# Fitting a nanobody to a surface that is both oily and charged

A binding site that mixes hydrocarbon with charge poses two problems: nonpolar side chains must fit closely enough to exclude water, and polar groups that lose water need new partners. The target here, an organic solvent tolerance-like N-terminal domain-containing protein from unclassified Acidithiobacillales, presented such a site, with largely hydrophobic strands beside an acidic loop. The binder was a 113-residue nanobody. All structures and binding changes came from a prediction model, and none was measured.

Target sequence: MTRRAIVIALLGVLGAHAQAAQPLAQTAPLQARAKSVELDQKTGATRYRGDVQIALGNLNVKADYLEVILREGQVSEVRAKGDPIVLRREADDVEPEIEVHAQRLEFSMATQQIELFEDISMRQGQDVLRAQTVRYHILTRRFEAKGGPGRNQRVLAVFHPREPLDIKP

Starting nanobody: QVQLVESGGGLVQPGRSLRLSCAASGYNFKYADMAWYRQAPGKQRELVASIFLLILISYADSVKGRFTISRDNGKNTVYLQMNSLKPEDTAVYYCNVPARDYWGQGTQVTVSS

Co-folded model of the target and the binder:
Amino acid sequence: MTRRAIVIALLGVLGAHAQAAQPLAQTAPLQARAKSVELDQKTGATRYRGDVQIALGNLNVKADYLEVILREGQVSEVRAKGDPIVLRREADDVEPEIEVHAQRLEFSMATQQIELFEDISMRQGQDVLRAQTVRYHILTRRFEAKGGPGRNQRVLAVFHPREPLDIKP
Amino acid sequence: QVQLVESGGGLVQPGRSLRLSCAASGYNFKYADMAWYRQAPGKQRELVASIFLLILISYADSVKGRFTISRDNGKNTVYLQMNSLKPEDTAVYYCNVPARDYWGQGTQVTVSS
């Protein structure tokens, strides 16, 4: 049995978990590639290591390490590491492409927060944010960015006005 | 012109279920972040459920385990399945696209004996 066959079998099991979580199964197919994949049945974790590439709908992620914990068919925790992690969200009718770089990413359902750490760069069109920590609380929609202690680690934010929405007469 | 149209509200007894739908036109939200809010009389509007980055789902504590948000990309539609309804779930329910601050007109849900 080759490592290729083991990875395919484990991706099949992960696909079954994604299928049982109806929102994921009805949203987009998941493709995951890595040098190795470990399923830890005790914790419900799936750990991808080495040249990790994730494609899910319009979301594309590159990392060195990705861990996803499913509980009751839903994503409970996500941890990623890279040098850097590259997350891209393809453009759609509403928003231009968003590209995010960071060294670490964490999500927890318990806090409902997405956190990015270390040398963060976020870009959408001409808008740019650079920071050392970013926190986004999904339920409250609170966004917070912090710099580091050095002068070259201060937050940089460059935003451009958007065209106002059409208001129906 | 973007329109979000909620449907599926109504009057139901406690313990029953309803499924709300939000259909979009003039906007393809196939992969957009989506949310459901509700506003009870005399209360502030509150977030009920959201889908962020396709797979990151959050629920208000008061509905966790009873409500399920989902989407159907083929129909450009987002759903809220509401099970085990309680009188405190009585509210106008709105769907929302956070990126553009698009809102529907709302659908009334009333849970009473």

Numbering runs sequentially along each chain, without an antibody scheme. At the start, the binder's second complementarity-determining region (CDR2) lay against the hydrophobic strands, while CDR1 and CDR3 reached the acidic loop at target D92 to E95. Each variant was built on and compared with the best design so far, the baseline. Residues belong to the binder unless assigned to the target.

## 1. A35E and L56Y

A35 in CDR1 had no steady contact, while L56 in CDR2 rested against target F107, I114 and I138. Evaluating the pair suggested much poorer predicted binding, and the baseline stood. No reliable pose emerged. Burying a tyrosine hydroxyl among nonpolar groups may have been costly, but the new glutamate could equally have been responsible.

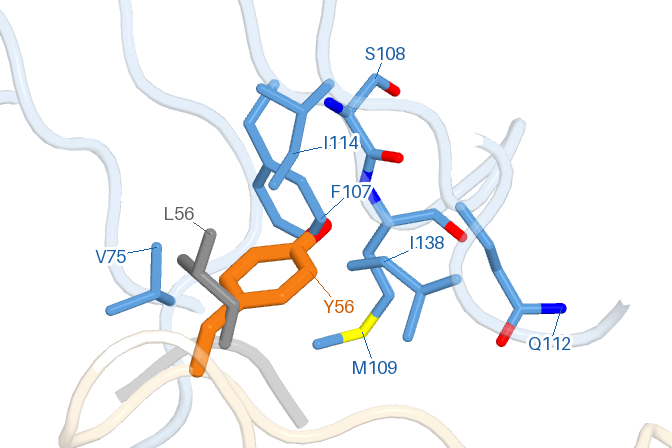
L56Y laid onto the earlier pose near target F107, I114 and I138, with the old side chain gray, the new one orange and target residues blue. The close-ups each come from a single predicted structure, whose polar contacts are dashed; the text counts only contacts that most of the models share.

## 2. Y27K and A32G

In CDR1, Y27 lay against target V94 and A32 grazed target R89. With these mutations, predicted affinity rose, and both entered the baseline. K27 packed against target D93, G32 brushed target D92, and Y31 gained contacts with target A28 and P29. Lysine plausibly suited the acidic loop, although no salt bridge appeared and the glycine's share was unknown.

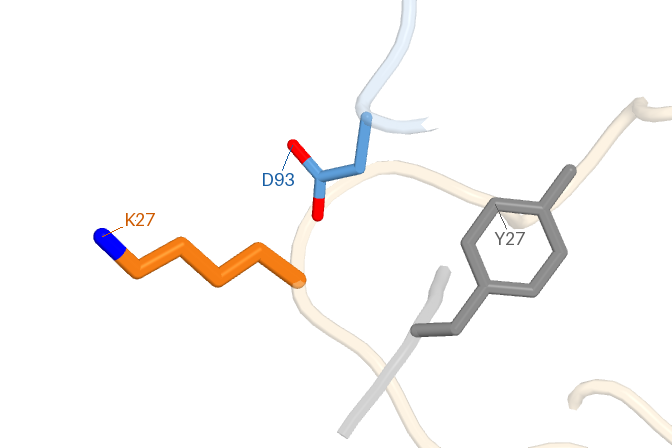
Y27K beside target D93, with the old binder laid onto the new pose.

## 3. Y59K and V97Y

Y59 in CDR2 hydrogen-bonded to target Q74 and, through its backbone, to target Q112; V97 in CDR3 skimmed target V94. The computed verdict was much worse binding, so neither was kept. The pose shifted, and although Y97 packed against target V94, K59 retained only the backbone bond. Losing the link to target Q74 may have loosened that edge of the interface.

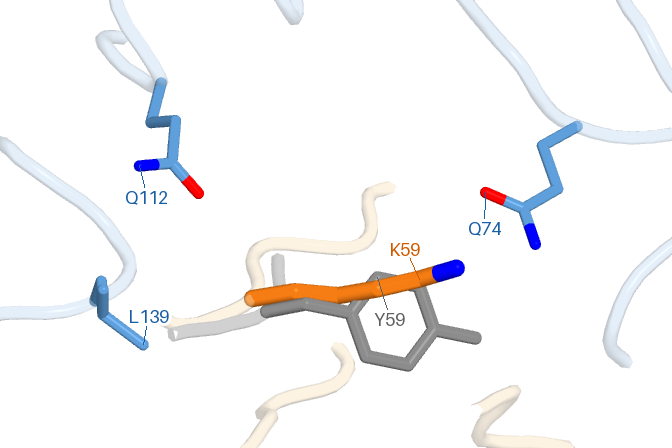
Y59K with target Q74, Q112 and L139.

## 4. F29I and R100L

F29 in CDR1 and R100 in CDR3 both touched target V94, and R100 also hydrogen-bonded to its backbone. The sequence containing both mutations was predicted to bind more loosely and was dropped. Both new residues still reached target V94, but the hydrogen bond vanished, as did Y31's contacts with target A28 and P29. Leucine's side chain cannot donate a hydrogen bond, which may explain part of the decline.

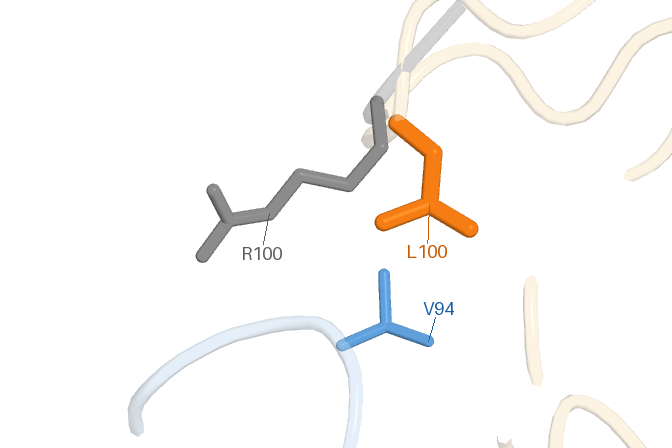
R100L beside target V94.

## 5. K27Y and I57V

K27 lay against target D93, and I57 in CDR2 against target Q74. The pair appeared highly detrimental to predicted binding, leaving the baseline unchanged. The model found no convincing arrangement. Tyrosine had been tolerated at position 27 in the starting design, so the trouble may have been its pairing with G32, or the shorter side chain at 57.

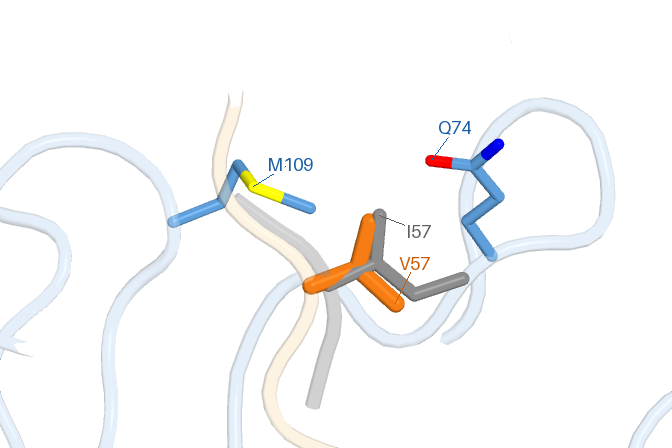
I57V laid onto the earlier pose near target Q74 and M109.

## 6. L56W and V97G

L56 occupied the patch formed by target F107, I114 and I138, while V97 made glancing contact with target V94. Swapped into the baseline, these mutations severely impaired modelled binding and were discarded. The complex could not be placed with confidence. Tryptophan may have been too bulky for the patch, or glycine may have left CDR3 too flexible.

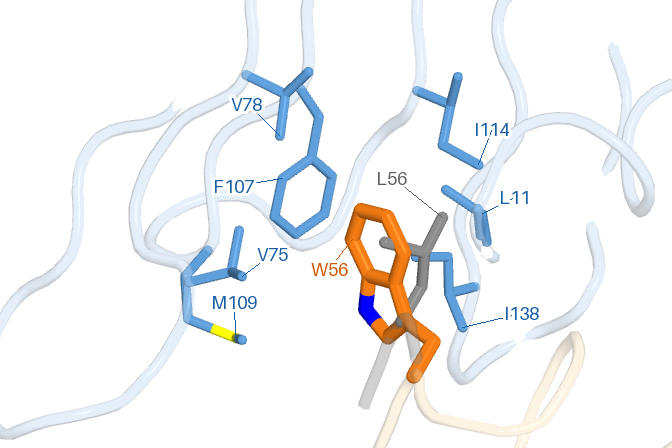
L56W with target residues including V78, F107, I114 and I138.

## 7. K27Y and L56F

K27 contacted target D93, and L56 the same three hydrophobic target residues. Assessing this combination pointed to far poorer predicted binding, and it was set aside. Again there was no dependable pose. K27Y had now featured in two such outcomes, which cast suspicion on it and left the effect of phenylalanine unresolved.

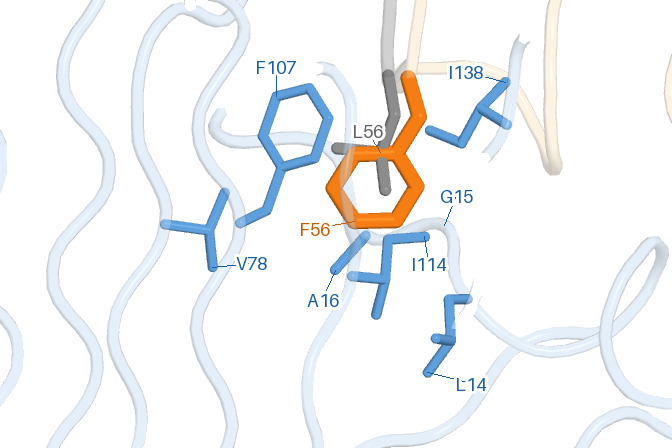
L56F with target residues including V78, F107, I114 and I138.

## 8. I55F and S58Q

In CDR2, I55 touched target L24, T27, L56 and V75, while S58 hydrogen-bonded to target Q112 and nestled against target I138 and L139. With both replaced, expected affinity fell, so the baseline remained. In a shifted pose, F55 touched only target V75, and Q58 kept its bond but lost both hydrophobic neighbors. Despite some new contacts elsewhere, the larger side chains seemed to seat CDR2 less snugly.

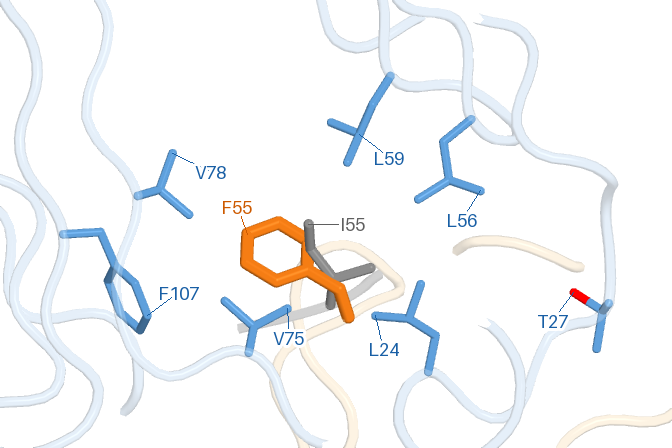
I55F with target residues including L24, T27, L56 and V75.

## 9. L56F and I57P

L56 sat on target F107, I114 and I138, and I57 on target Q74. In short, the prediction was better binding, and this became the baseline. F56 kept all three partners and added target V78, while P57 and Y59 both reached target M109. As the pose shifted, K27 lost contact with target D93 and N28 packed against it instead.

Phenylalanine probably covered more of the patch, while proline, whose ring restricts the backbone, may have held it in position. The contrast with variant 7 showed that the outcome of L56F depended on the accompanying mutation.

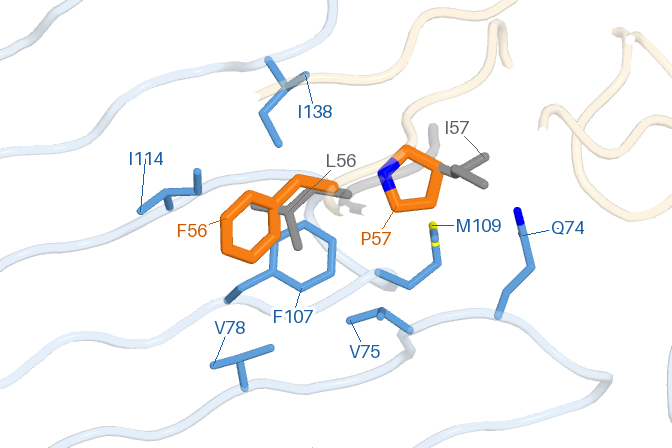
L56F and I57P with target residues including Q74, V78, F107, M109, I114 and I138.

## 10. Y31V and Y102R

Y31 in CDR1 covered target G57 and N58, and Y102 in CDR3 just reached target V94. This sequence bound far more loosely in the model and was rejected. Neither new residue held a steady contact. The pose moved and N28 lost its bonds to target D93, although R100 gained a salt bridge there. Valine was probably too short to replace a ring lying across the target's glycine-containing loop.

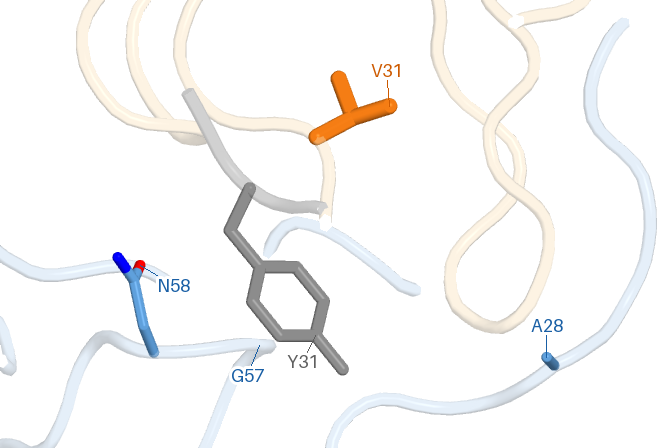
Y31V with target A28, G57 and N58.

## 11. N28L and D33Y

In CDR1, N28 hydrogen-bonded to target D93. D33 formed a salt bridge with target R89 and a backbone hydrogen bond to target E95, despite lying near that like charge. The mutations appeared strongly detrimental to computed binding and were not retained. No credible pose remained. Removing an amide and a carboxylate together probably deprived charged target residues of their partners.

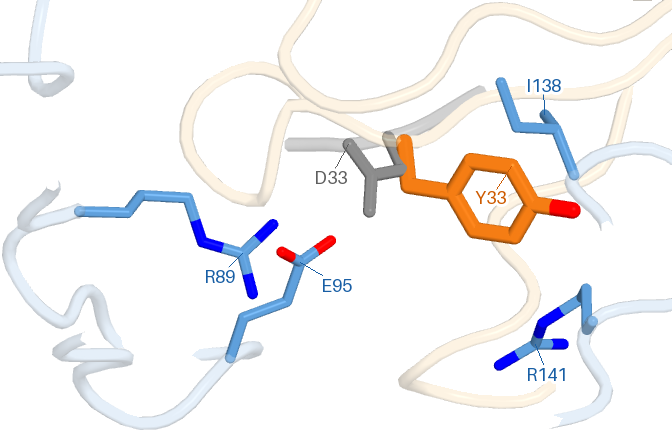
D33Y laid onto the earlier pose near target R89, E95, I138 and R141.

## 12. F29V and F56W

F29 leaned on target V94, and F56 on target V78, F107, I114 and I138. Introduced into the baseline, the pair greatly weakened predicted binding and went no further. The model could not settle on a complex. This second poor outcome with tryptophan at 56 hinted at a size limit, although shrinking F29 was another possible cause.

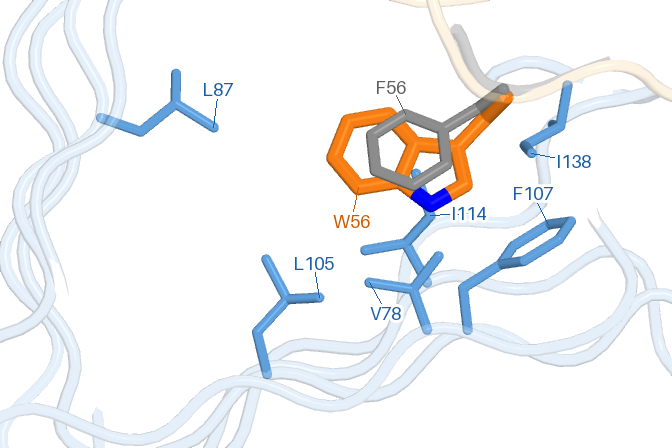
F56W with target residues including V78, F107, I114 and I138.

## 13. Y31F and G32A

Y31 lay across target G57 and N58, while G32 lightly touched target D92 and E95. Evaluating these mutations suggested better predicted binding, and both joined the baseline. F31 preserved the ring's contacts, so the hydroxyl seemed dispensable. The restored A32 packed against target V94 and may have steadied CDR1. A few contacts disappeared elsewhere, including a backbone bond between N28 and target D93, so contacts only partly explained the gain.

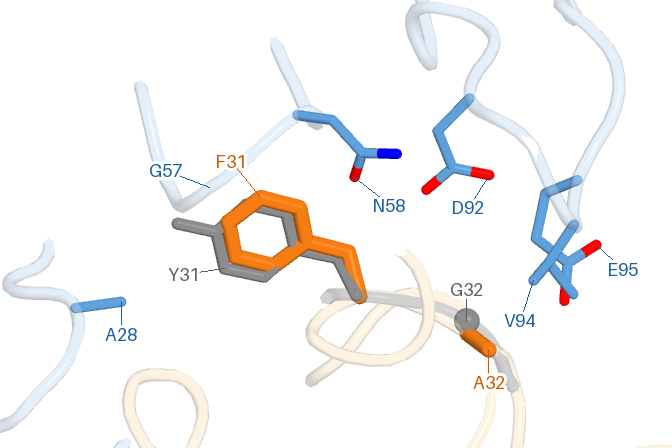
Y31F and G32A with target residues including G57, N58 and V94.

## 14. F29L and P57T

F29 contacted target V94, and P57 contacted target M109. With these replacements, predicted affinity fell steeply, and the baseline was kept. L29 still met target V94, but T57 only brushed target Q74, F107 and M109, and framework N73 lost touch with target A28. Giving up proline's rigidity and nonpolar packing was a plausible cause, though F29L may have contributed.

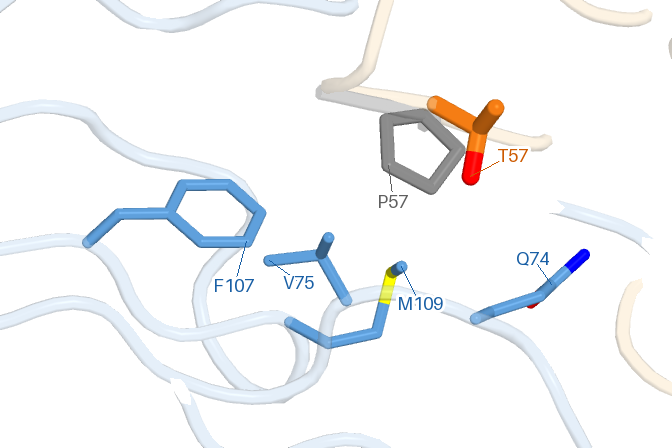
P57T with target Q74, V75, F107 and M109.

## 15. N28D and V97P

N28 hydrogen-bonded to and packed against target D93, while V97 grazed target V94. The forecast was worse binding, and neither mutation was adopted. D28 lost the bond and scarcely reached the loop, as might be expected of one carboxylate facing another. P97 packed against target V94, and R100 traded its packing there for a salt bridge with target E95, apparently without compensating.

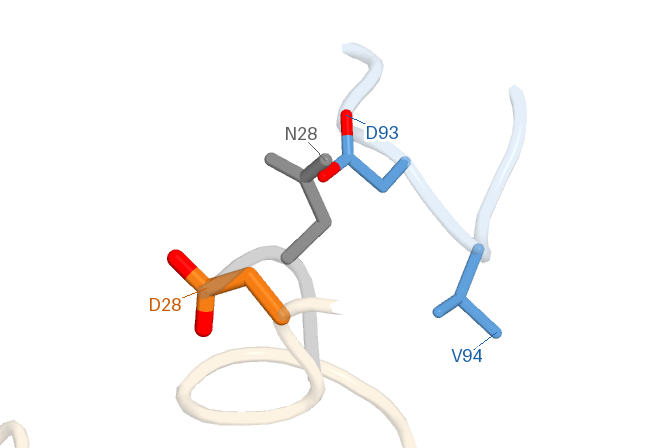
N28D with target D93 and V94.

## 16. S50W and I55R

In CDR2, S50 made only light contact with target I138, as did I55 with target L56 and V75. The resulting sequence was predicted to bind much more loosely and was abandoned. It gave no trustworthy pose. Arginine would have brought a charge into nonpolar surroundings, and tryptophan may have exceeded the space around serine.

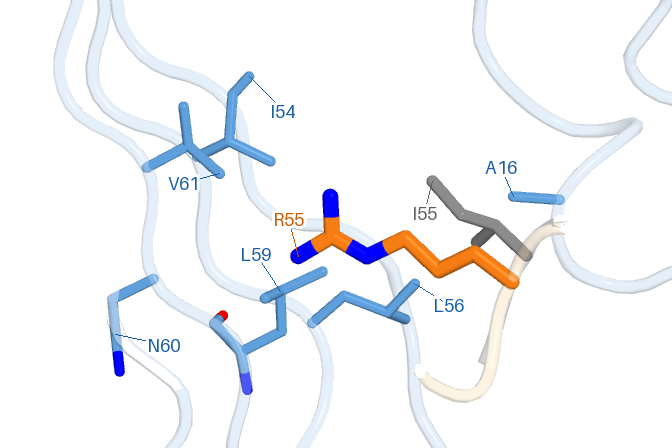
I55R laid onto the earlier pose near target residues including L56, L59 and V61.

## 17. I55F and F56V

I55 skimmed target L56 and V75, while F56 spanned target V78, F107, I114 and I138. The pair appeared very damaging to modelled binding, so the baseline held. The binder's placement became uncertain. Valine probably left the hydrophobic patch underfilled, and a ring one position earlier seemed no substitute.

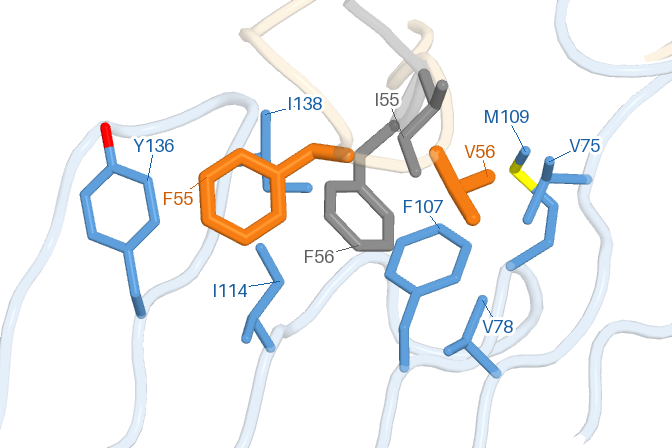
I55F and F56V laid onto the earlier pose near target residues including V75, V78, F107 and I114.

## 18. A32L and L54V

A32 rested on target V94, and L54 in CDR2 on target L56. Swapped into the baseline, these mutations sharply impaired predicted binding and were left out. Both contacts survived and V54 added target L59, but the pose shifted. D33 lost its backbone bond to target E95, and L53 lost contact with target R89. The bulkier L32 may have displaced its neighbors, although L54V was not tested separately.

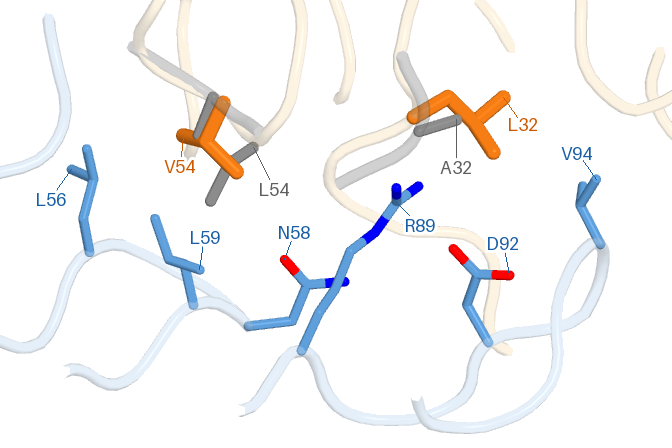
L54V and A32L with target residues including L56, L59, R89 and V94, with the old binder laid onto the new pose.

## What the target favored

Variant 13 was the best design overall, with Y27K, Y31F, L56F and I57P carried forward and position 32 back to alanine. Its predicted binding was far better than that of the start, although the modelled interface was only moderately confident.

Final nanobody: QVQLVESGGGLVQPGRSLRLSCAASGKNFKFADMAWYRQAPGKQRELVASIFLLIFPSYADSVKGRFTISRDNGKNTVYLQMNSLKPEDTAVYYCNVPARDYWGQGTQVTVSS

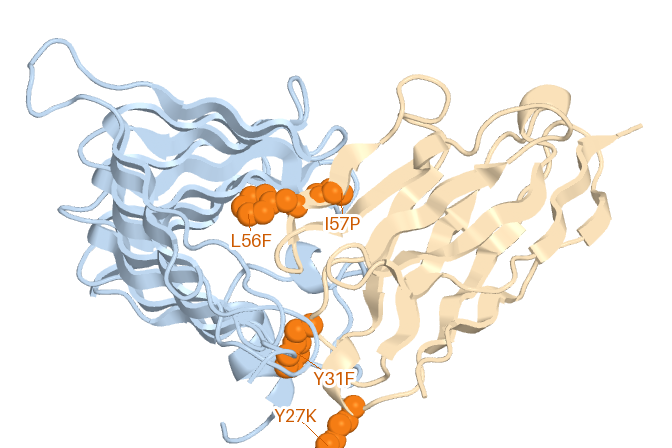
The final complex, with the target pale blue, the binder pale orange and side chains that differ from the start as orange spheres.

Because mutations came in pairs, preferences at single positions remained inferences. On the hydrophobic strands, the predictions favored phenylalanine at binder position 56, covering target V78, F107, I114 and I138, together with proline at 57 against target M109. Nonpolar F52, L53 and L54 extended that surface. A compact S58 fitted beside target Q112, and Y59 supplied hydrogen bonds to target Q74 and Q112.

Around the target's loops, the predictions favored aromatic rings at binder positions 29 and 31 and a small residue at 32. They also favored matched polar partners: N28 for target D93, D33 for target R89, and R100 for the acidic loop's backbone. K27 was retained, though it had no steady contact in the final model.

The predictions argued against tryptophan, tyrosine or valine at binder position 56, extra bulk or charge at 55, and a carboxylate at 28. They also discouraged trading the polar partners for hydrophobic side chains. The designs predicted to bind best filled the oily patch without overcrowding it and kept hydrogen bonds and the salt bridge around its rim.